Side-chain preferences of a minibinder against a Listeria MmcQ/YjbR family protein

A phenylalanine carried on a loop marks the site considered here, on an MmcQ/YjbR family DNA-binding protein from Listeria. The rest of the site mixes nonpolar and aromatic side chains with lysines and an arginine, and a 71-residue minibinder meets it mainly through its second helix. All structures are computed, and the effect of each mutation is inferred from those predictions rather than measured.

Target sequence: MLEKDPFNLKKRIDFCLTLKGAVETFPFGENFHVMRVGEKMFALIHYKEGQLLVSAKCEPDKAERLREEYKAIIPGYHLNKTHWISVVTTQDQQIDFELEKAILTNSYQLVLSKLSKKKQAEIRSF

Starting binder sequence: SARLLRMIRDTRARIVEVKGQVAEVEARLEPHRGEETPEAKAIRQELEDVENALDTAEEELDVLLWILADQ

Co-folded model of the target and the binder:
């Protein structure tokens, strides 16, 4: 069954906040919801021109496969060392929310794994 | 937008400031190279903290530039 409100930004934020140590911040203004763990960004959630964009970090090979398989998944901004993908949701286009949650969780784990071992242990004890 | 450009300017200034802090902490650590004293460990922790702050600020700048380019 299709989501009755696929544009629900709060639904994505609420899921991110279930991840241990995740916090919501607004370094770019109230319209850009930046999810962090250990002070590092793992997701950016915002609206653009009637579309919901959920951007997250992803391994390069996995990002390529996801973009090939899903029309709604496009390249995010490419930093020198970091690959981002964006999941775009519109009235007529969406991916399964279980897949979105998997993408967000993968990004969270990538970021968590690069924190110091002390910080990782601290966050896992939450 | 003028707001976005101000944020980019401010973030660039923050990066310069934190780079100075990294250099300062690195200099303070130099005479303690190889030591395992509490003071040496505290300085190493401070270096890690300022290096993380720099990495965070650089990432924020990259996202700001991405938002600007996507306008």
């Amino acid at each position: 069954m299709l989501e009755k409100d696929p544009f629900n930004l709060k639904k994505r934020i609420d899921f991110c906040l279930t991840l241990k140590g995740a916090v919501e911040t607004f370094p770019f203004g109230e319209n850009f919801h930046v999810m962090r763990v250990g002070e590092k960004m793992f997701a950016l959630i915002h609206y653009k021109e009637g579309q919901l964009l959920v951007s997250a970090k992803c391994e390069p090979d996995k990002a390529e496969r996801l973009r090939e398989e899903y029309k709604a998944i496009i390249p995010g901004y490419h930093l020198n060392k970091t690959h981002w993908i964006s999941v775009v949701t519109t009235q007529d286009q969406q991916i399964d929310f279980e897949l979105e949650k998997a993408i967000l969780t993968n990004s969270y784990q990538l970021v968590l794994s690069k924190l110091s071992k002390k910080k990782q242990a601290e966050i896992r004890s939450f | 937008s003028a707001r976005l450009l101000r944020m980019i300017r401010d973030t660039r200034a923050r990066i310069v400031e934190v780079k100075g802090q990294v250099a300062e902490v690195e200099a303070r650590l130099e005479p303690h190279r190889g030591e395992e004293t509490p003071e040496a460990k505290a300085i190493r922790q401070e270096l890690e903290d300022v290096e993380n702050a720099l990495d965070t600020a650089e990432e924020e700048l990259d996202v700001l530039l991405w938002i600007l380019a996507d306008q």

Each variant is made from, and compared with, the best design so far, called the reference. Mutations always refer to the binder, and residues of the target are identified as such.

1. E60K reverses the charge of a glutamate that rests against target F28 and forms a salt bridge with target R36. Predicted affinity decreases. The lysine still reaches F28, but the bridge is gone, and placing a positive charge beside the arginine probably adds to the cost.

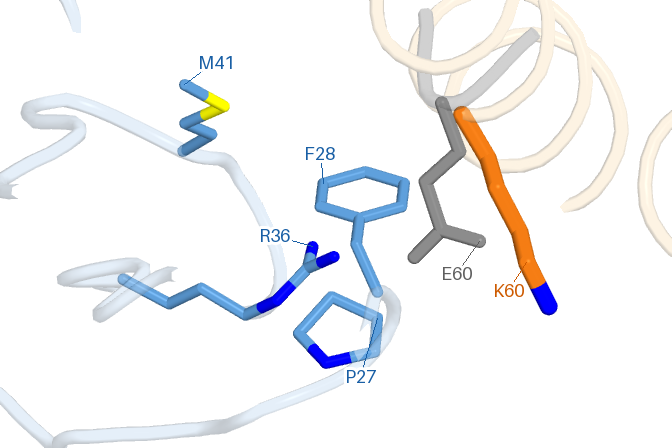
E60K with target P27, F28, R36 and M41; in the close-ups the old side chain is gray, the new one orange and the target's residues blue. Here and below, any dashes link polar atoms that lie close in one sampled model; some don't hold up in repeat predictions, and the text doesn't count them.

2. W66M+D70G replaces a tryptophan lying against target Y77 and an aspartate paired with target K48. By the model, this variant is less likely to bind. Methionine keeps the Y77 contact, while glycine offers K48 only a backbone hydrogen bond. The binder also shifts, parting its M7 from target F28. The lost charge pair or glycine's poor helix propensity could be responsible, though neither mutation is tested alone.

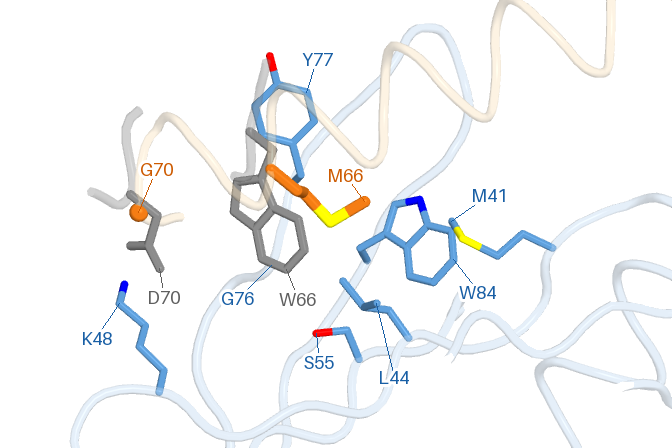
W66M+D70G with nearby target residues, including L44, K48, Y77 and W84.

3. E48I+D55E changes a glutamate that only grazes target S116 and lengthens an aspartate bridged to target K40. Predicted affinity increases, and the variant becomes the reference. Isoleucine settles against S116, and the glutamate retains the bridge. Binder Q45 now hydrogen-bonds to the backbone of target K118, and binder D49 engages target S116 and K119. A closer fit to this stretch plausibly outweighs the contacts lost by binder T56 and W66, with the credit belonging to the pair.

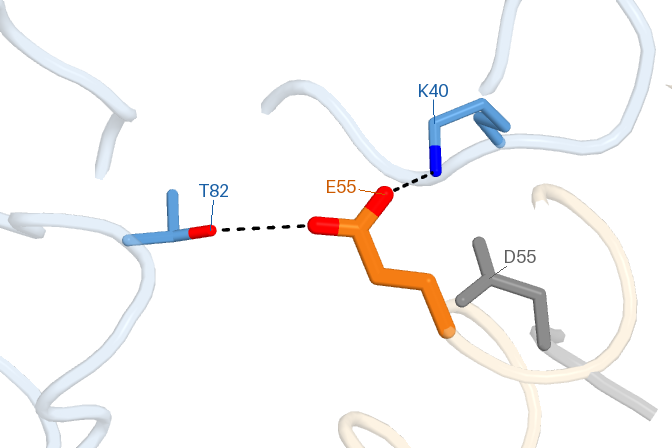
D55E beside target K40 and T82.

4. E55R+E58P alters the glutamate paired with target K40 and another at the fringe of target K81. The model makes this variant far less likely to bind. It cannot be placed reliably on the target, so no new contacts can be described. Arginine would be expected to repel K40, and proline, lacking an amide hydrogen, to disrupt the second helix.

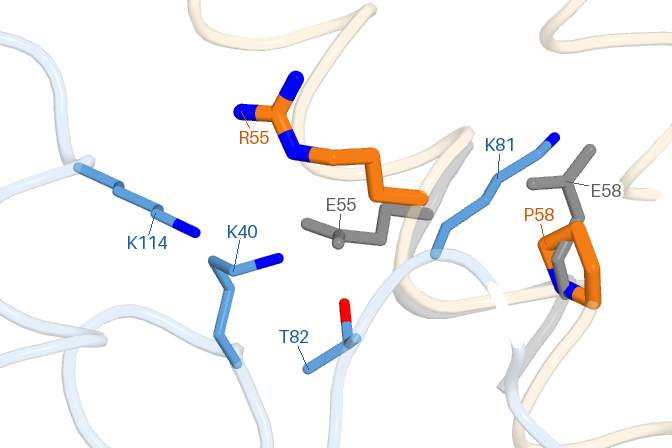
E55R+E58P laid onto the earlier design's pose, with target K40, K81, T82 and K114.

5. D62S+I67V shortens an aspartate in contact with target L79 and an isoleucine touching target F28 and F32. Predicted affinity is essentially unchanged, and the reference stays. Serine makes only glancing contacts, and valine keeps F32 but not F28. New packing of binder V63 on target L44 and binder W66 on target Y77 may compensate.

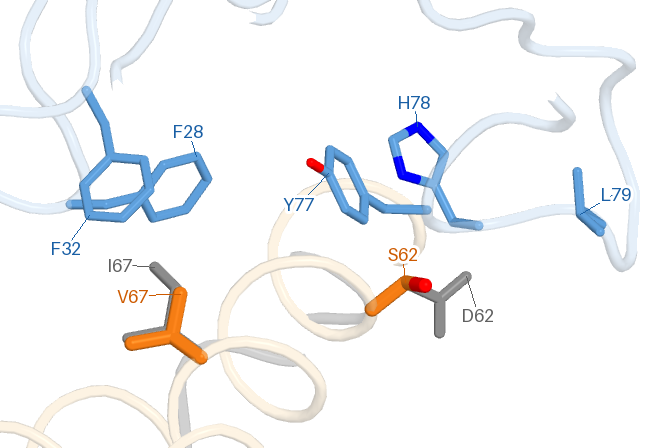
D62S+I67V with target F28, F32, Y77, H78 and L79.

6. E60D+D62A trims the glutamate that meets target F28 and R36, along with the aspartate against target L79. By the model, binding is about as likely as before, and neither mutation is kept. The shorter acid preserves both the ring contact and the salt bridge, whereas alanine scarcely reaches L79. Either both changes matter little here or their effects cancel.

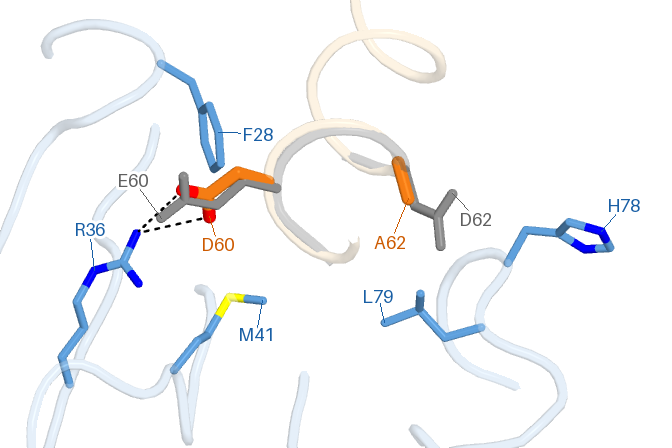
E60D+D62A with target F28, R36, M41, H78 and L79.

7. N52S+I67W replaces an asparagine that lies against target K40 and hydrogen-bonds to the backbone of target K114, together with the isoleucine on target F28 and F32. Predicted affinity decreases sharply. Serine loses the backbone bond, and tryptophan, despite its size, only brushes F28. Binder E60 also leaves that ring. The serine may be too short and the indole too bulky for their respective places.

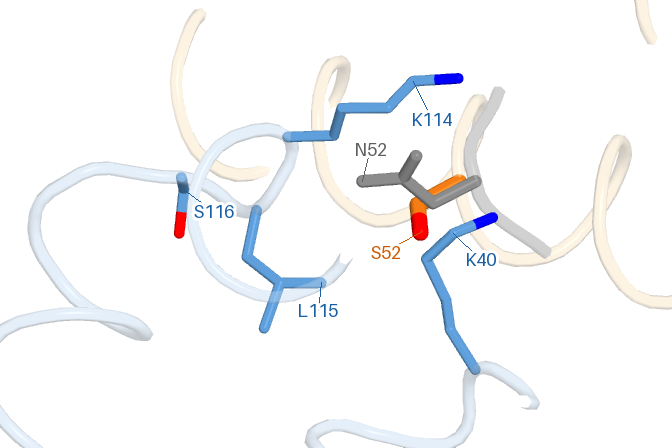
N52S beside target K40, K114, L115 and S116.

8. D49R+D62S changes the aspartate that hydrogen-bonds to target S116 and touches target K119, as well as the one against target L79. The variant is less likely to bind, by the model. Arginine finds no stable partner, serine makes little contact, and binder Q45, I48 and N52 lose interactions along target K114 to K118. Since D62S was tolerated in variant 5, a positive charge facing this lysine-rich stretch is the likelier cause.

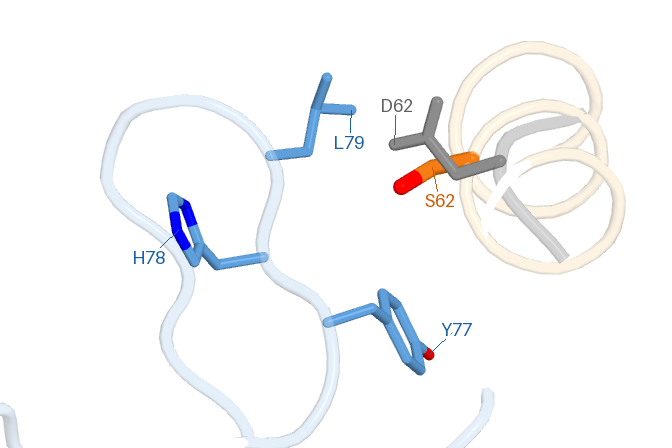
D62S beside target Y77, H78 and L79.

9. Q45H+E60D exchanges a glutamine that touches target S116 and bonds to the backbone of target K118, and shortens the glutamate at target F28 and R36. A decrease in predicted affinity follows. The aspartate keeps both partners, but histidine merely skims the target, and binder D49 parts from target K119. The contacts point to the lost backbone bond, which a rigid ring may be poorly placed to make.

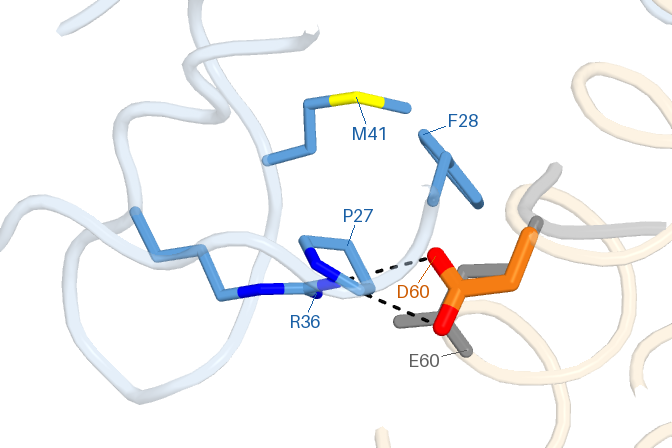
E60D with target P27, F28, R36 and M41.

10. N52S, now alone, shortens the asparagine that spans target K40 and the backbone of target K114. Predicted affinity decreases. Serine hydrogen-bonds to K40 but gives up K114, and binder Q45, I48 and D49 lose contacts with target S116 and K118. Gains at binder T56 and W66 do not make up the difference, suggesting that asparagine holds this end of the interface in register. The steeper fall in variant 7 implies a further cost from I67W.

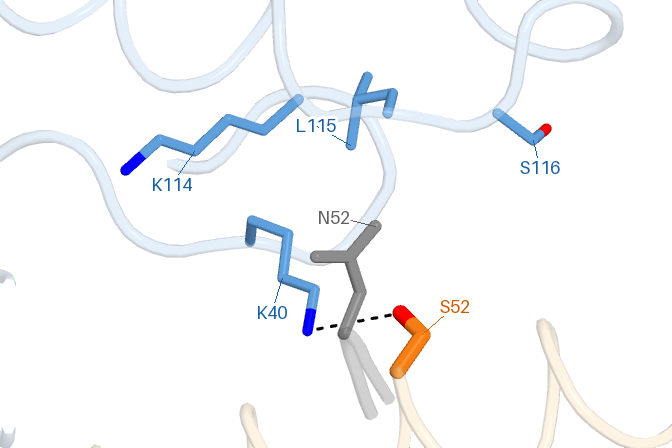
N52S with target K40 and the segment from K114 to S116.

11. E59D+W66M alters a glutamate that bridges to target K57 and touches target L79, and a tryptophan that in this reference rests on target H46. The model finds binding more likely, and both mutations are carried forward. Aspartate keeps the bridge while lying against target M41 and W84, and binder E55 gains a bridge to K57. Methionine fits among target F32, H46, Y77 and H78, perhaps because a flexible chain adapts to these rings better than an indole. W66M also appeared in variant 2, so any benefit may depend on the accompanying changes.

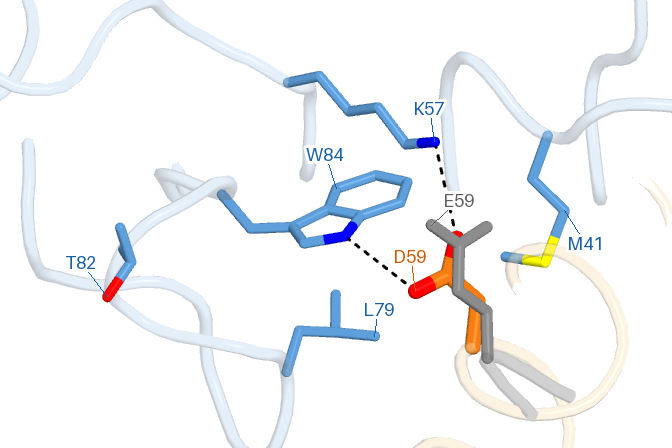
E59D with target M41, K57, L79, T82 and W84.

12. E60D, by itself, shortens the glutamate that contacts target F28 and pairs with target R36. Predicted affinity increases, making this the new reference. The aspartate has the same partners. Elsewhere, binder Q45 gains target K117 and binder M66 gains target L44, while binder D59 loses target K57 and W84 and binder D62 draws away from target L79. These exchanges do not clearly explain the gain, which may depend on the background, given variants 6 and 9.

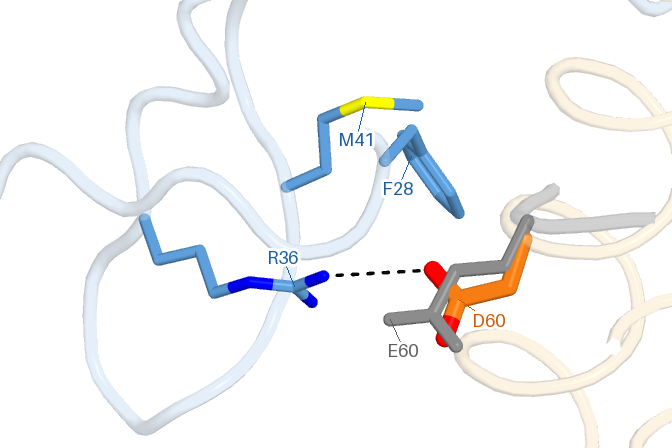
E60D beside target F28, R36 and M41.

13. M66W+D70N replaces the methionine lying among target F32, L44, H46, Y77 and H78, and an aspartate that touches target K48 and hydrogen-bonds to Y77. By the model, the variant is much less likely to bind. Tryptophan retains only H46 and Y77, and asparagine bonds to K48 but leaves Y77. A poorer fit among the rings and the loss of negative charge near the lysine may both contribute.

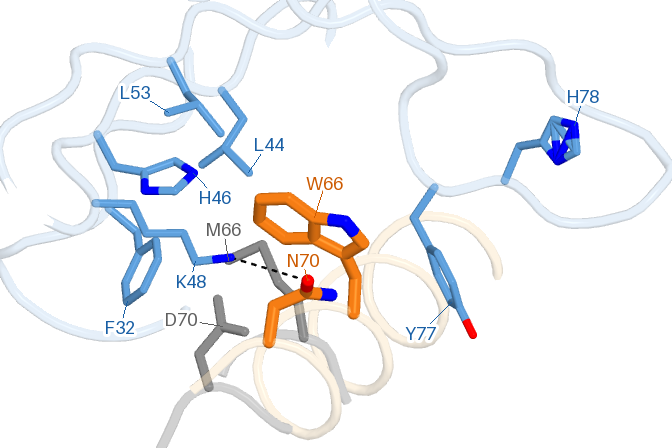
M66W+D70N with target residues including F32, L44, H46, K48, Y77 and H78.

14. M7H+L64D substitutes polar side chains for a methionine on the first helix and a leucine on the second, both in contact with target F28. There is a large decrease in predicted affinity. The new residues only graze target P27, and binder D60 and V63 also lose F28, although binder R3 and L4 now reach it. The pair probably dismantles the nonpolar cradle around the ring.

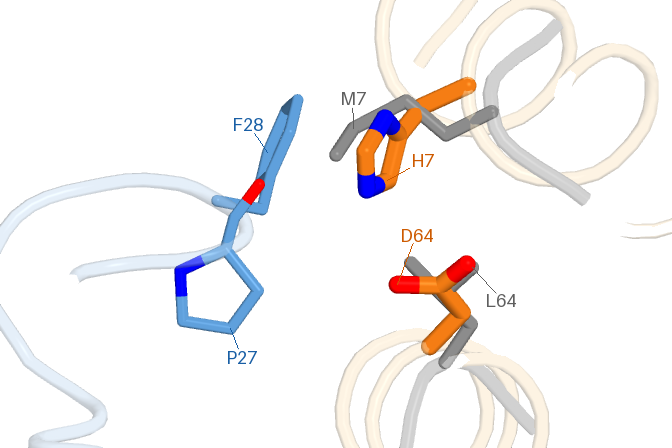
M7H+L64D beside target P27 and F28.

15. N52D turns the amide that hydrogen-bonds to target K40 and the backbone of target K114 into a carboxylate. Predicted affinity decreases steeply. A salt bridge to K40 forms, yet the K114 bond disappears, as do the bonds from binder Q45 and D49 to target K117 and S116. Unlike asparagine, the aspartate side chain cannot donate a hydrogen bond to a backbone carbonyl, and that ability seems to matter more here than complementary charge.

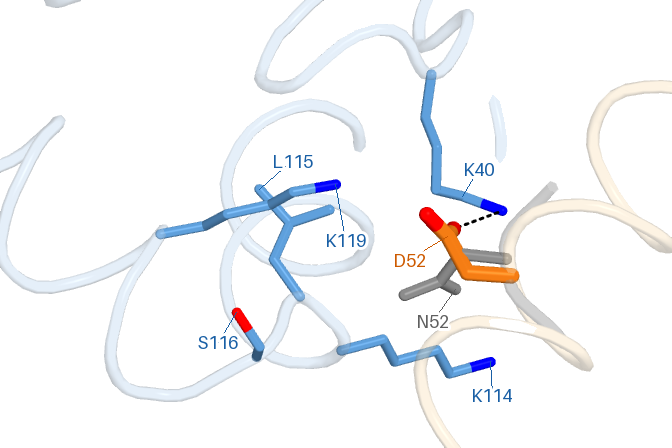
N52D with target K40, K114, L115, S116 and K119.

16. D62N neutralizes an aspartate that now sits at the margin of target H78, L79 and N80. The modelled likelihood of binding hardly changes, and the reference is retained. Asparagine is just as loosely engaged, consistent with a peripheral position whose charge contributes little.

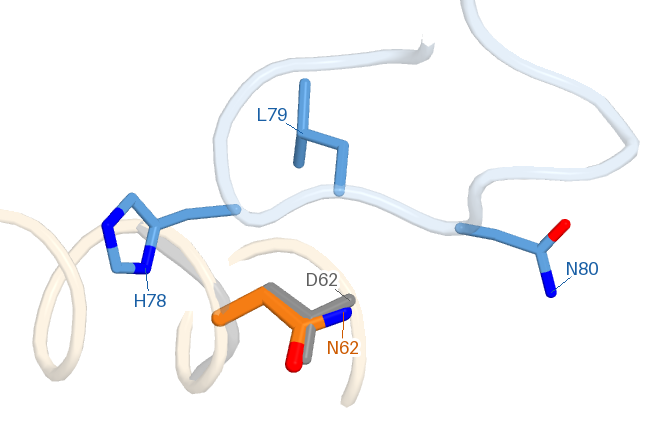
D62N beside target H78, L79 and N80.

17. D62N+V63F combines the same marginal substitution with enlargement of a valine seated on target F28, M41 and L44. Binding is far less likely, by the model. Phenylalanine keeps those partners and adds target Y77, L79 and W84, and the asparagine also meets L79. However, binder E55, D59 and M66 lose their packing against target K40, M41 and F32, respectively. Because D62N alone is neutral, V63F is the probable cause, its ring perhaps displacing its neighbours.

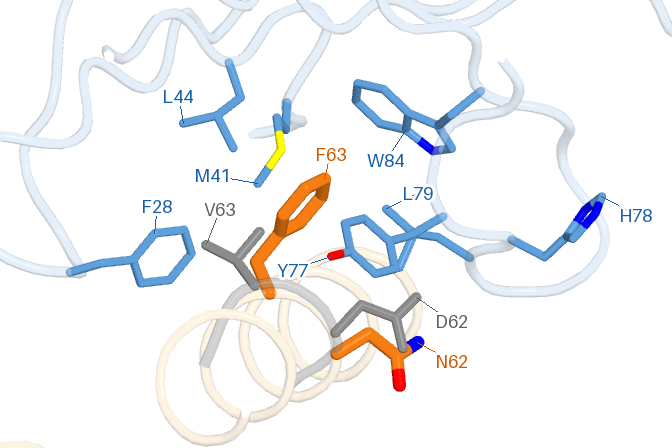
D62N+V63F with target F28, M41, L44, Y77, H78, L79 and W84.

18. A69H enlarges an alanine that lies just within reach of target H78. Predicted affinity stays about level, so the mutation is not adopted. Histidine both rests against H78 and hydrogen-bonds to it, but at the rim of the interface such a bond may do little more than replace one with water.

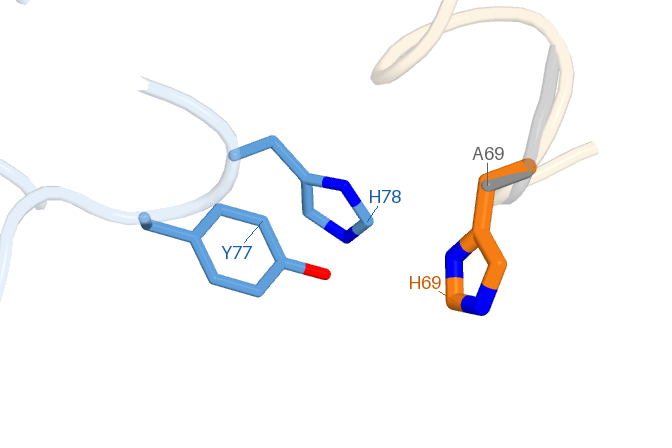
A69H beside target Y77 and H78.

The best design overall is variant 12, which carries E48I+D55E+E59D+E60D+W66M. Its interface is predicted with confidence, and by the model it is far more likely to bind than the starting design.

Final binder sequence: SARLLRMIRDTRARIVEVKGQVAEVEARLEPHRGEETPEAKAIRQELIDVENALETAEDDLDVLLMILADQ

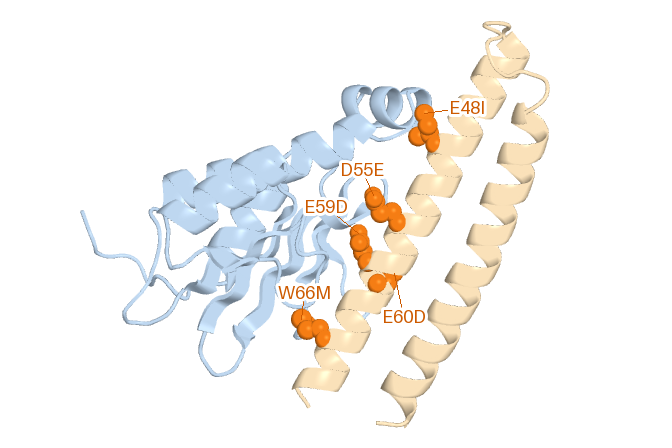
The whole final complex, with the target pale blue, the binder pale orange and the side chains that differ from the start as orange spheres.

The predictions favor a binder that surrounds target F28 with nonpolar side chains of moderate size, supplied here by M7, V63, L64 and I67. Next to these, the best design places a flexible methionine at binder position 66 among target F32, H46, Y77 and H78. Acidic residues face the basic parts of the site: binder position 60 pairs with target R36, preferably as aspartate in the final background, and binder E55 pairs with target K40 and K57. Binder D59 lies on target M41 and binder D70 beside target K48, although neither is tested alone.

Along target K114 to K119, the predictions favor well-placed hydrogen bonds. Binder position 52 does best as asparagine, supported by Q45, D49 and a nonpolar I48, whereas binder positions 62 and 69, elsewhere on the rim, appear tolerant. The changes to avoid, several of them inferred from paired mutations, are positive charge at binder positions 49, 55 and 60, large aromatics at 63 and 67, polar residues at 7 and 64, and proline or glycine in the binding helix. An added contact or salt bridge is not expected to help if it disturbs the packing around target F28 and F32 or costs the hydrogen bond to the backbone of target K114.